The target was a Cupin 2 conserved barrel domain-containing protein from bacteria.

Target sequence: MVRLSPARGNREWLTLLLTGLCILALIWPGRAAADPVTTINGTTPPGVLQPLDDVTTMLDTITADGDRLLVVQGTRKAGTRAVIHVHAYGGYTCVLTGAITDYVEGQPPTVFPAGSCYYMPPDVPMTAVNLGTEDVRLIDNFTIPPGAAPMTVLEPGWGSPMPMP

Starting nanobody sequence: EVQLLESGGGEVQPGGSLRLSCAASGFSVSTSSLSWYRQAPGKQREWVSEITGRGSGYYAESVKGRFTISRDNAKNTLYLQMSSLRAEDTAVYYCAKQDDRSYFGDIGHWGQGTLVTVKP

The two are predicted to dock like this:
């Protein structure tokens, strides 16, 4: 475990504090090498990282245009969020219970209550957060090339095991 | 059968550059989500970079601005261009393919790794 490695930025150390240098170094240890992608619009989204529960494929078929049409339902537990990810080909999510706060790079966080859907723009970092006290049931919808995955994870630490070669 | 074969590792001086290659077979890189990870001696494997199915590249903060992920669809090969290398970049580098059947973005396949050593 190494928390001492200086990150890349040295602008903040410079400024001020010939007297408080040790304290500022302790305040600033999070700039270690190999930090994951953990922000949307420069802000760490709230919520505990947890995958959707109860994931069930509702539809997985090939359209007349040769695209994969994939519809998946799941549950976002109260207080949890997805890892930061992209949907390379986009999609949309419909909220059936509770509310989702959607964090999308380049947009303000936006709340989507039950009965609404939100667009997941292609190749834009995003995450969905349940800031409420009830579980959110939702339906994710994708039209993607056959053989493409519905999401690409940018924030490691999802909790899934990664087999060693 | 999916296979990933890394090459291009070696020794380099601080500030130097290397390009890593990952030759893929058994799938098309052109629509795949592919990544680079690294593991320094005695440390956990860590994420370095990702390229999405549409070709957008993403990077860990520690390498942003110094490393570039790319692919050549005709050669079915993933690349990591590394520049301004530092001693802390010393590691075995692995390419990885996301499992396209996993809803959660699990890695389905790993390469064997290629060693990059940045001299102190």

All structures and outcomes here were computed predictions, and none was checked by experiment.

The first variant changed the binder's CDR3 loop, with Asp99 to Leu and Phe104 to Pro. Asp99 had no lasting contact, while Phe104 lay against target Pro51, Val55 and Trp158 and made a backbone hydrogen bond to that tryptophan. The pair tended to worsen predicted binding greatly, so the starting design remained the current lead. The variant could not be placed reliably on the target. Proline lacks both an aromatic ring and a backbone NH, which may have mattered, although Leu99 could also have contributed.

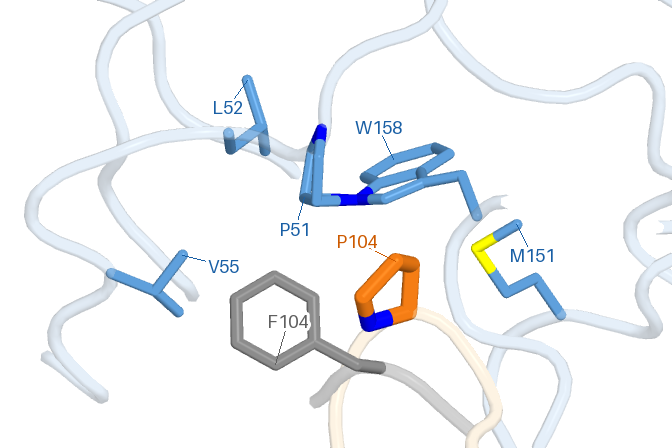
Phe104 to Pro near target Pro51, Val55 and Trp158, with the old side chain gray, the new one orange and target residues blue. The close-ups each come from a single predicted structure, whose polar contacts are dashed; the text counts only contacts that most of the models share.

In CDR2, Ser56 to Tyr was paired with Tyr58 to Ser. Ser56 had hydrogen-bonded to target Asp123, and Tyr58 had rested on target Val86 and Leu154. The variant gave a predicted loss of affinity, and its binding position was uncertain. The exchange plausibly crowded a small polar site while uncovering a hydrophobic one.

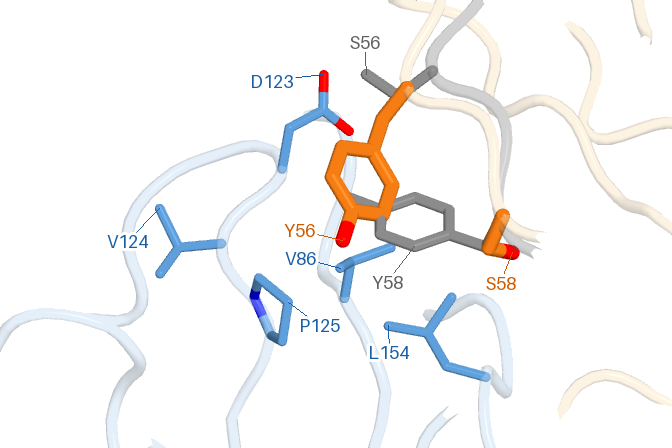
Tyr58 to Ser and Ser56 to Tyr beside target Val86, Asp123 and Leu154.

The next variant combined Ser33 to Thr in CDR1, Glu50 to Gly in CDR2, and Tyr103 to Trp and Gly105 to Val in CDR3. Ser33 and Glu50 had met target Thr152, and Gly105 had grazed target Val153. Tyr103 had nestled among target Val55, Val72, Phe142 and Pro150, hydrogen-bonding to Asp140. The predicted consequence was much worse binding, with no dependable model of the complex. Tryptophan, larger and without a hydroxyl, may have fitted the tyrosine's site poorly, but its effect was not isolated.

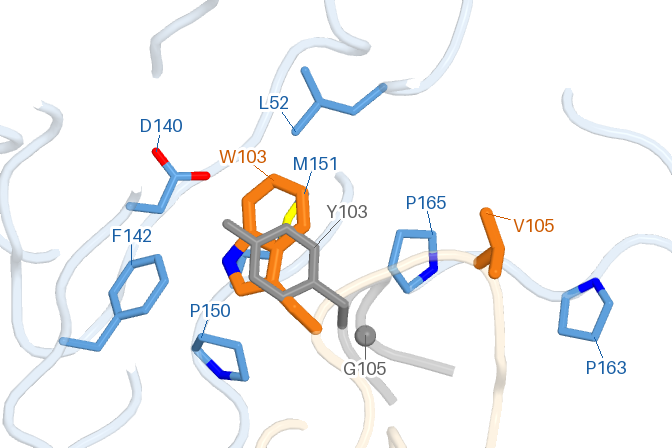
Tyr103 to Trp and Gly105 to Val with target Asp140, Phe142 and Pro150.

Thr31 to Ile in CDR1 came with Gln98 to Glu in CDR3. Thr31 had only brushed target Tyr89 and Ala148, and Gln98 had hydrogen-bonded to the backbone of target Met151. This variant's predicted affinity rose above that of the current lead, and both replacements were carried forward. Ile31 settled against target Pro145, Gly147 and Ala148, while Glu98 met target Ala149 and hydrogen-bonded to Thr152. The binder also shifted, bringing its Arg45, Arg54 and Tyr58 against target Pro163, Asp123 and Val37, respectively. Isoleucine probably suited the nonpolar target loop, though the glutamate's new bond could equally have helped.

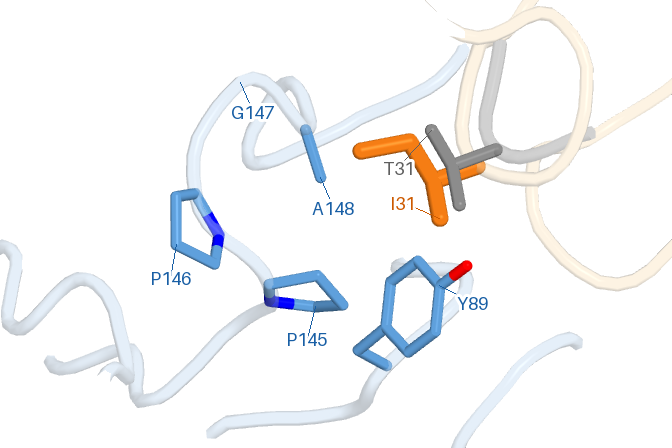
Thr31 to Ile beside target Tyr89, Pro145, Gly147 and Ala148.

Ser30 to Asp, Ser33 to Phe, Tyr58 to Trp and Glu98 to Lys followed. Ser30 had skimmed target Tyr89, Ser33 and Glu98 had hydrogen-bonded to target Thr152, and Tyr58 had covered target Val37 and Leu154. The set appeared to impair modelled binding severely, leaving no trustworthy contacts to inspect. A bulky ring and a reversed charge may have disrupted the bonding around target Thr152.

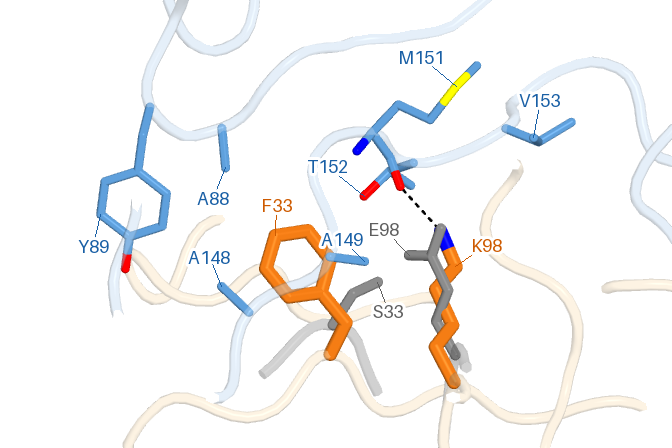
Ser33 to Phe and Glu98 to Lys around target Ala149, Met151 and Thr152.

Another variant carried Ile31 to Met, Ser33 to Thr, Arg54 to Val and Gly105 to Asp. Ile31 had lain along the target loop at Gly147, and Ser33 had bonded to target Thr152. Arg54, in CDR2, had leaned on target Ala88, Tyr89 and Asp123, while Gly105 had grazed target Val153 and Gly159. Once these were introduced, the nanobody became a far weaker binder in the prediction, with no settled position. Removing a positive charge near target Asp123 and adding a negative one near nonpolar Val153 were both possible causes.

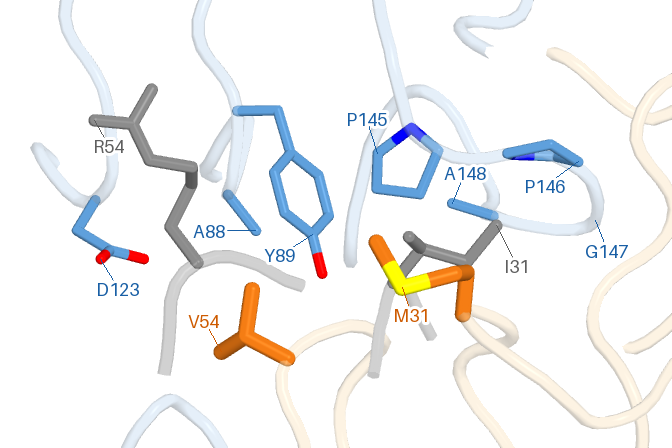
Ile31 to Met and Arg54 to Val with target Tyr89, Asp123 and Pro145.

Ile31 to Arg, Ser32 to Asn, Gly53 to Pro and Phe104 to Tyr were tried together. Ile31 had covered the same nonpolar loop, and Ser32 had no regular partner. The backbones of Gly53 and Phe104 had bonded to target Tyr89 and Trp158, respectively, with the phenyl ring against target Pro51 and Val55. This combination tended to worsen computed binding sharply, and no reliable arrangement emerged. Proline may have distorted CDR2, or the more polar residues at 31 and 104 may have mismatched their surroundings.

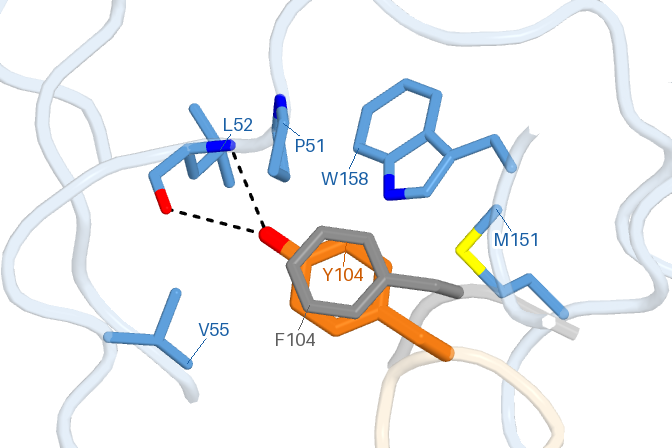
Phe104 to Tyr among target Pro51, Leu52, Val55 and Trp158.

Within CDR3, Asp100 to Lys accompanied Ser102 to Ile. Asp100 had made a backbone hydrogen bond to target Arg68 and touched Gly147 and Ala149, whereas Ser102 had scarcely reached target Pro150. The result was a large predicted loss of affinity. The new contacts could not be established, but lysine might have been repelled by target Arg68.

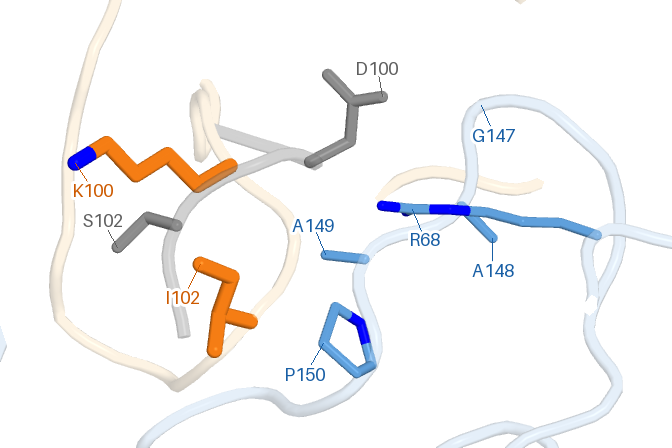
Asp100 to Lys and Ser102 to Ile, overlaid on the earlier design's pose, near target Arg68, Ala149 and Pro150.

Ser56 to Asn and Glu98 to Met replaced the hydrogen-bond partners of target Asp123 and Thr152, respectively. Their consequence was far poorer predicted binding, without a credible docking position. Methionine could not readily reproduce the glutamate's bond, and asparagine may have had an unsuitable reach for the serine's.

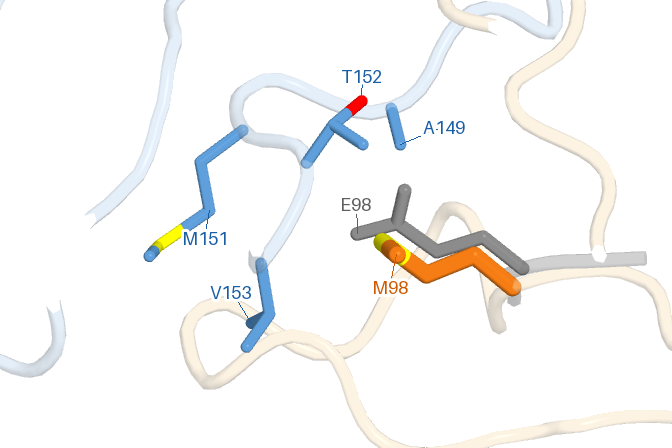
Glu98 to Met beside target Ala149, Met151 and Thr152.

Next came Gly57 to Ala, Glu98 to Ala, Asp100 to Glu and Phe104 to Pro. Gly57, in CDR2, had no persistent contact. Glu98 had engaged target Ala149 and Thr152, Asp100 target Arg68, Gly147 and Ala149, and Phe104 target Pro51, Val55 and Trp158. The variant's computed affinity sank below that of the current lead. Ala57 still had no partner and Glu100 kept the aspartate's contacts, but Ala98 only brushed target Ala149. Pro104 gave up the phenylalanine's partners and, along with Tyr103, met target Met151. The interactions lost at 98 and 104 were the likeliest explanation.

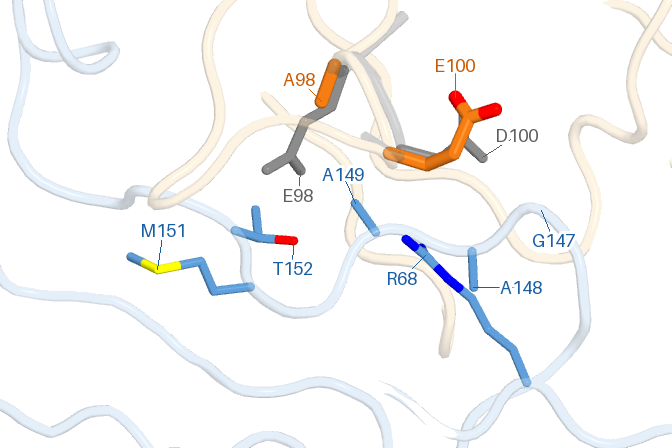
Asp100 to Glu and Glu98 to Ala with target Arg68, Ala149 and Thr152.

Ile31 to Val, Glu50 to Asp, Arg54 to Ser and Ser56 to Thr formed another variant. Ile31 had touched target Pro145, Gly147 and Ala148, and Glu50 target Thr152. Arg54 had spanned target Ala88, Tyr89 and Asp123, the last also bonded by Ser56. These replacements appeared to impair predicted binding greatly. Val31 reached only target Pro145, Asp50 made just glancing contacts, and Arg45 left target Pro163. Ser54 and Thr56 both hydrogen-bonded to target Asp123, which apparently did not make up for the surface that the shorter side chains gave up.

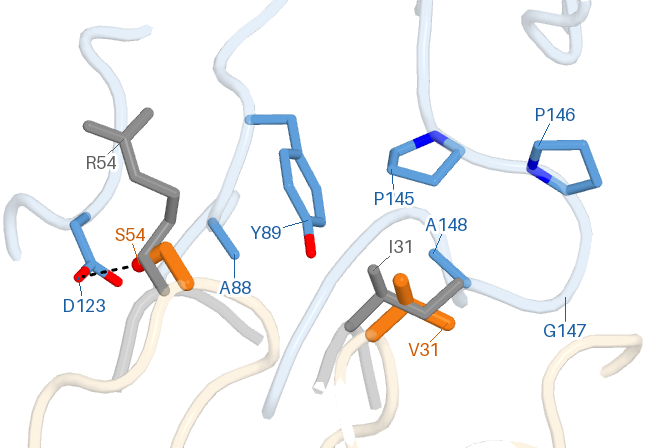
Ile31 to Val and Arg54 to Ser near target Tyr89, Asp123 and Pro145.

The following variant held Ser33 to Asp, Ser56 to Tyr, Asp100 to Tyr and Phe104 to Leu. The old residues had hydrogen-bonded to target Thr152, Asp123, Arg68 and Trp158, respectively, the latter two through backbone. With these in place, the nanobody was predicted to bind much more weakly, and its orientation was unresolved. Disturbed bonding at the serines or the loss of the ring at 104 could have been responsible.

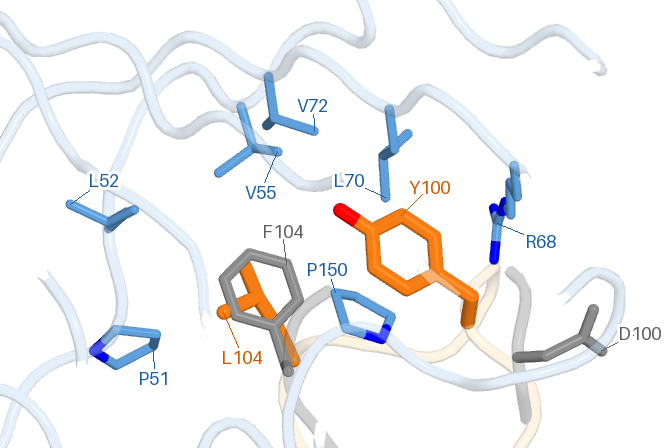
Asp100 to Tyr and Phe104 to Leu, overlaid on the earlier design's pose, with target Pro51, Val55 and Arg68.

Gly57 to Ala and Asp100 to Glu were then tried as a pair. Gly57 had lacked a steady partner, and Asp100 had met target Arg68, Gly147 and Ala149. The pair tended to improve predicted binding, and this variant became the current lead. Neither position changed partners, but the binder shifted, so that Ile31 gained a backbone hydrogen bond to target Tyr89 and left Gly147. These contacts did not clearly explain the gain. The result did imply that the earlier variant containing this pair had suffered from Ala98, Pro104 or both.

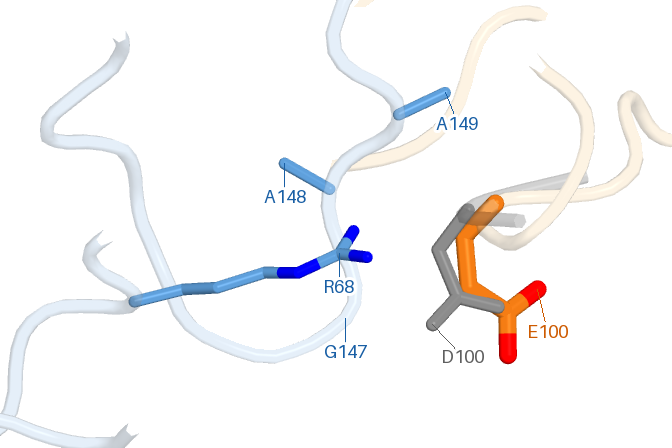
Asp100 to Glu beside target Arg68, Gly147 and Ala149.

Ser33 to Tyr, Glu50 to Ile, Arg54 to Asn and Glu100 to Val came next. Ser33 and Glu50 had rested on target Thr152, Arg54 on target Ala88, Tyr89 and Asp123, and Glu100 on target Gly147 and Ala149, with a backbone bond to Arg68. The variant gave a steep predicted loss of affinity and could not be positioned with confidence. Crowding at target Thr152 or the removal of complementary charges may have contributed.

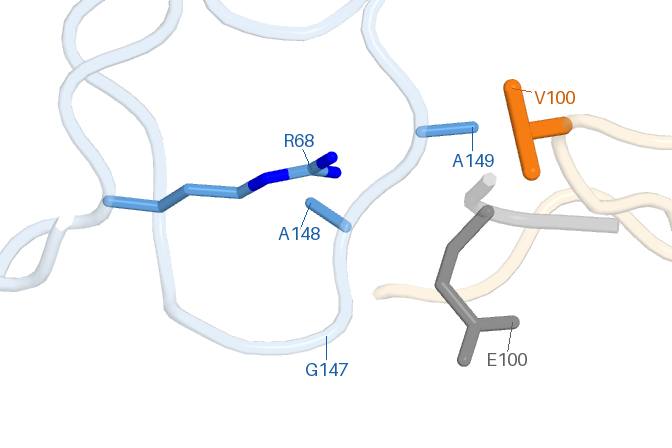
Glu100 to Val, overlaid on the earlier design's pose, near target Arg68, Gly147 and Ala149.

Gly53 to Ala and Tyr59 to His in CDR2 joined Ser102 to Asn and Asp106 to Gly in CDR3. Gly53 had made a backbone bond to target Tyr89, Ser102 had skimmed target Pro150, and the others had no stable contacts. The consequence was better predicted binding, and all four were kept. Ala53 now pressed against target Tyr89, His59 and Gly106 grazed target Asp35 and Val153, respectively, and Asn102 had no steady partner. As the binder moved, Ile31 regained target Gly147, Trp47 reached target Pro156, and Arg54 bonded to the backbone of target Ala88. Glu50 left target Thr152, and the backbone bonds of Ile31 and Glu100 were lost. A methyl group against an aromatic ring plausibly helped, but no single replacement could be credited.

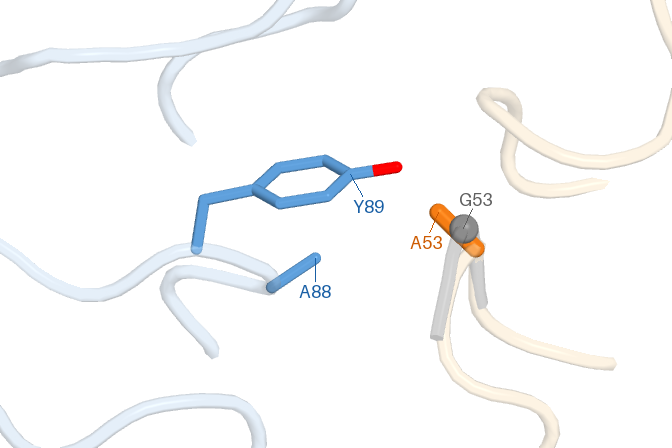
Gly53 to Ala beside target Ala88 and Tyr89.

Ile31 to Thr and Glu98 to Gln, both restoring starting residues, were combined with Tyr58 to Phe and Phe104 to Tyr. Ile31 had touched target Gly147 and Ala148, Glu98 target Ala149 and Thr152, Tyr58 target Val37 and Leu154, and Phe104 target Pro51, Leu52 and Val55. The variant's expected affinity fell far below that of the current lead, with no well-defined complex. Undoing an earlier gain probably played a part, and a hydroxyl at 104 may have been unwelcome among nonpolar neighbors.

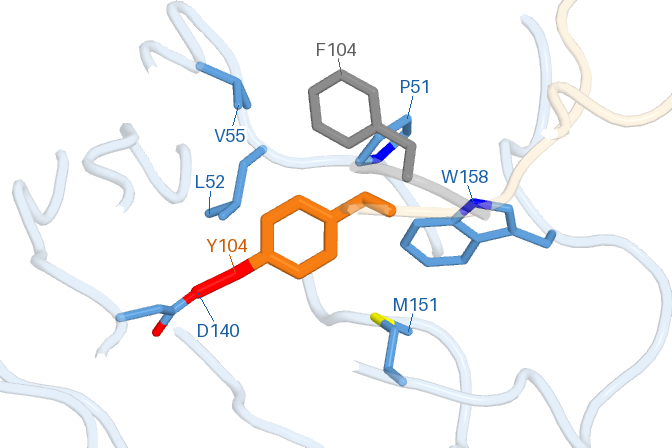
Phe104 to Tyr with target Pro51, Leu52, Val55 and Trp158.

Glu100 to Tyr was paired with Phe104 to Leu. Glu100 had lain against target Gly147 and Ala149, and Phe104 against target Pro51, Leu52 and Val55, with its backbone bonded to Trp158. The pair appeared to impair modelled binding severely. Tyr100 moved to target Met151, and Leu104 retained only target Pro51 and Val55. In the shifted complex, Ser33 bonded to target Thr152, Glu50 returned to it, and Tyr103 reached target Leu52, but Glu98 lost target Ala149 and Thr152. The losses along CDR3 seemed to outweigh the gains.

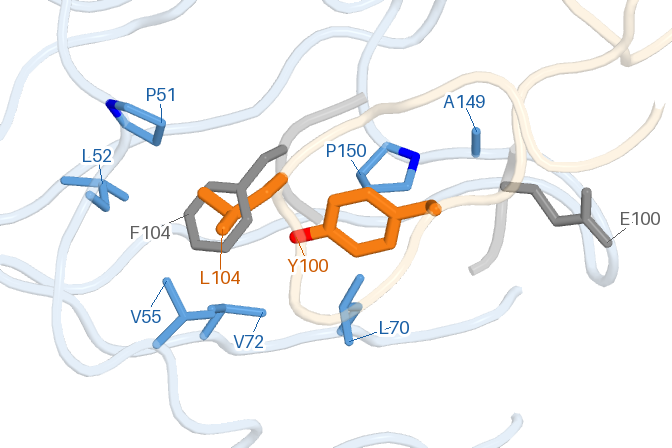
Glu100 to Tyr and Phe104 to Leu near target Pro51, Leu52, Val55 and Ala149.

The best design overall carried Thr31 to Ile, Gly53 to Ala, Gly57 to Ala, Tyr59 to His, Gln98 to Glu, Asp100 to Glu, Ser102 to Asn and Asp106 to Gly. It was predicted to bind far better than the starting nanobody, through a confidently modelled interface.

Final sequence: EVQLLESGGGEVQPGGSLRLSCAASGFSVSISSLSWYRQAPGKQREWVSEITARGSAYHAESVKGRFTISRDNAKNTLYLQMSSLRAEDTAVYYCAKEDERNYFGGIGHWGQGTLVTVKP

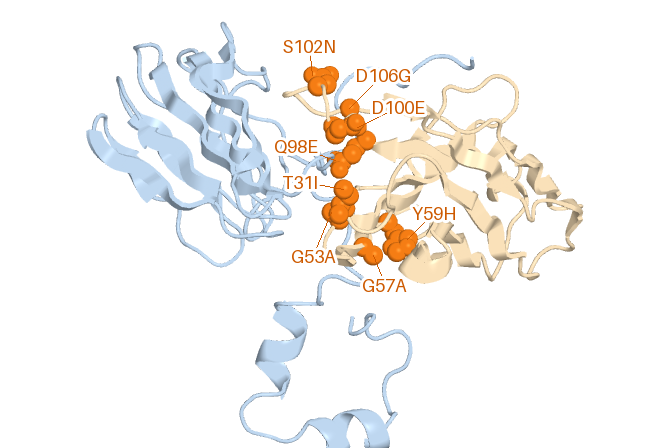
The whole final complex, with the target pale blue, the binder pale orange and side chains that differ from the start as orange spheres.

The predictions favored a binder anchored by aromatic residues in CDR3. Tyr103 sat in a largely hydrophobic site and bonded to target Asp140, while Phe104 covered target Pro51, Leu52 and Val55. Nearby, they favored glutamate at 98 to bond with target Thr152, and glutamate at 100 and a nonpolar isoleucine at 31 along the target loop from Gly147 to Ala149. In CDR2, the preferred pattern was a small Ala53 and a long Arg54 against target Tyr89, compact hydroxyl side chains at 52 and 56 for target Asp123, and Tyr58 over target Val37 and Leu154. The framework contributed too, including Trp47 on target Pro156 and a salt bridge from Lys64 to target Asp35.

The predictions disfavored variants that replaced Tyr103 or Phe104, enlarged Ser33 or Ser56, shortened Arg54, or removed the acids at 98 and 100. Because every variant changed several residues at once, each of these preferences remained an inference from combinations.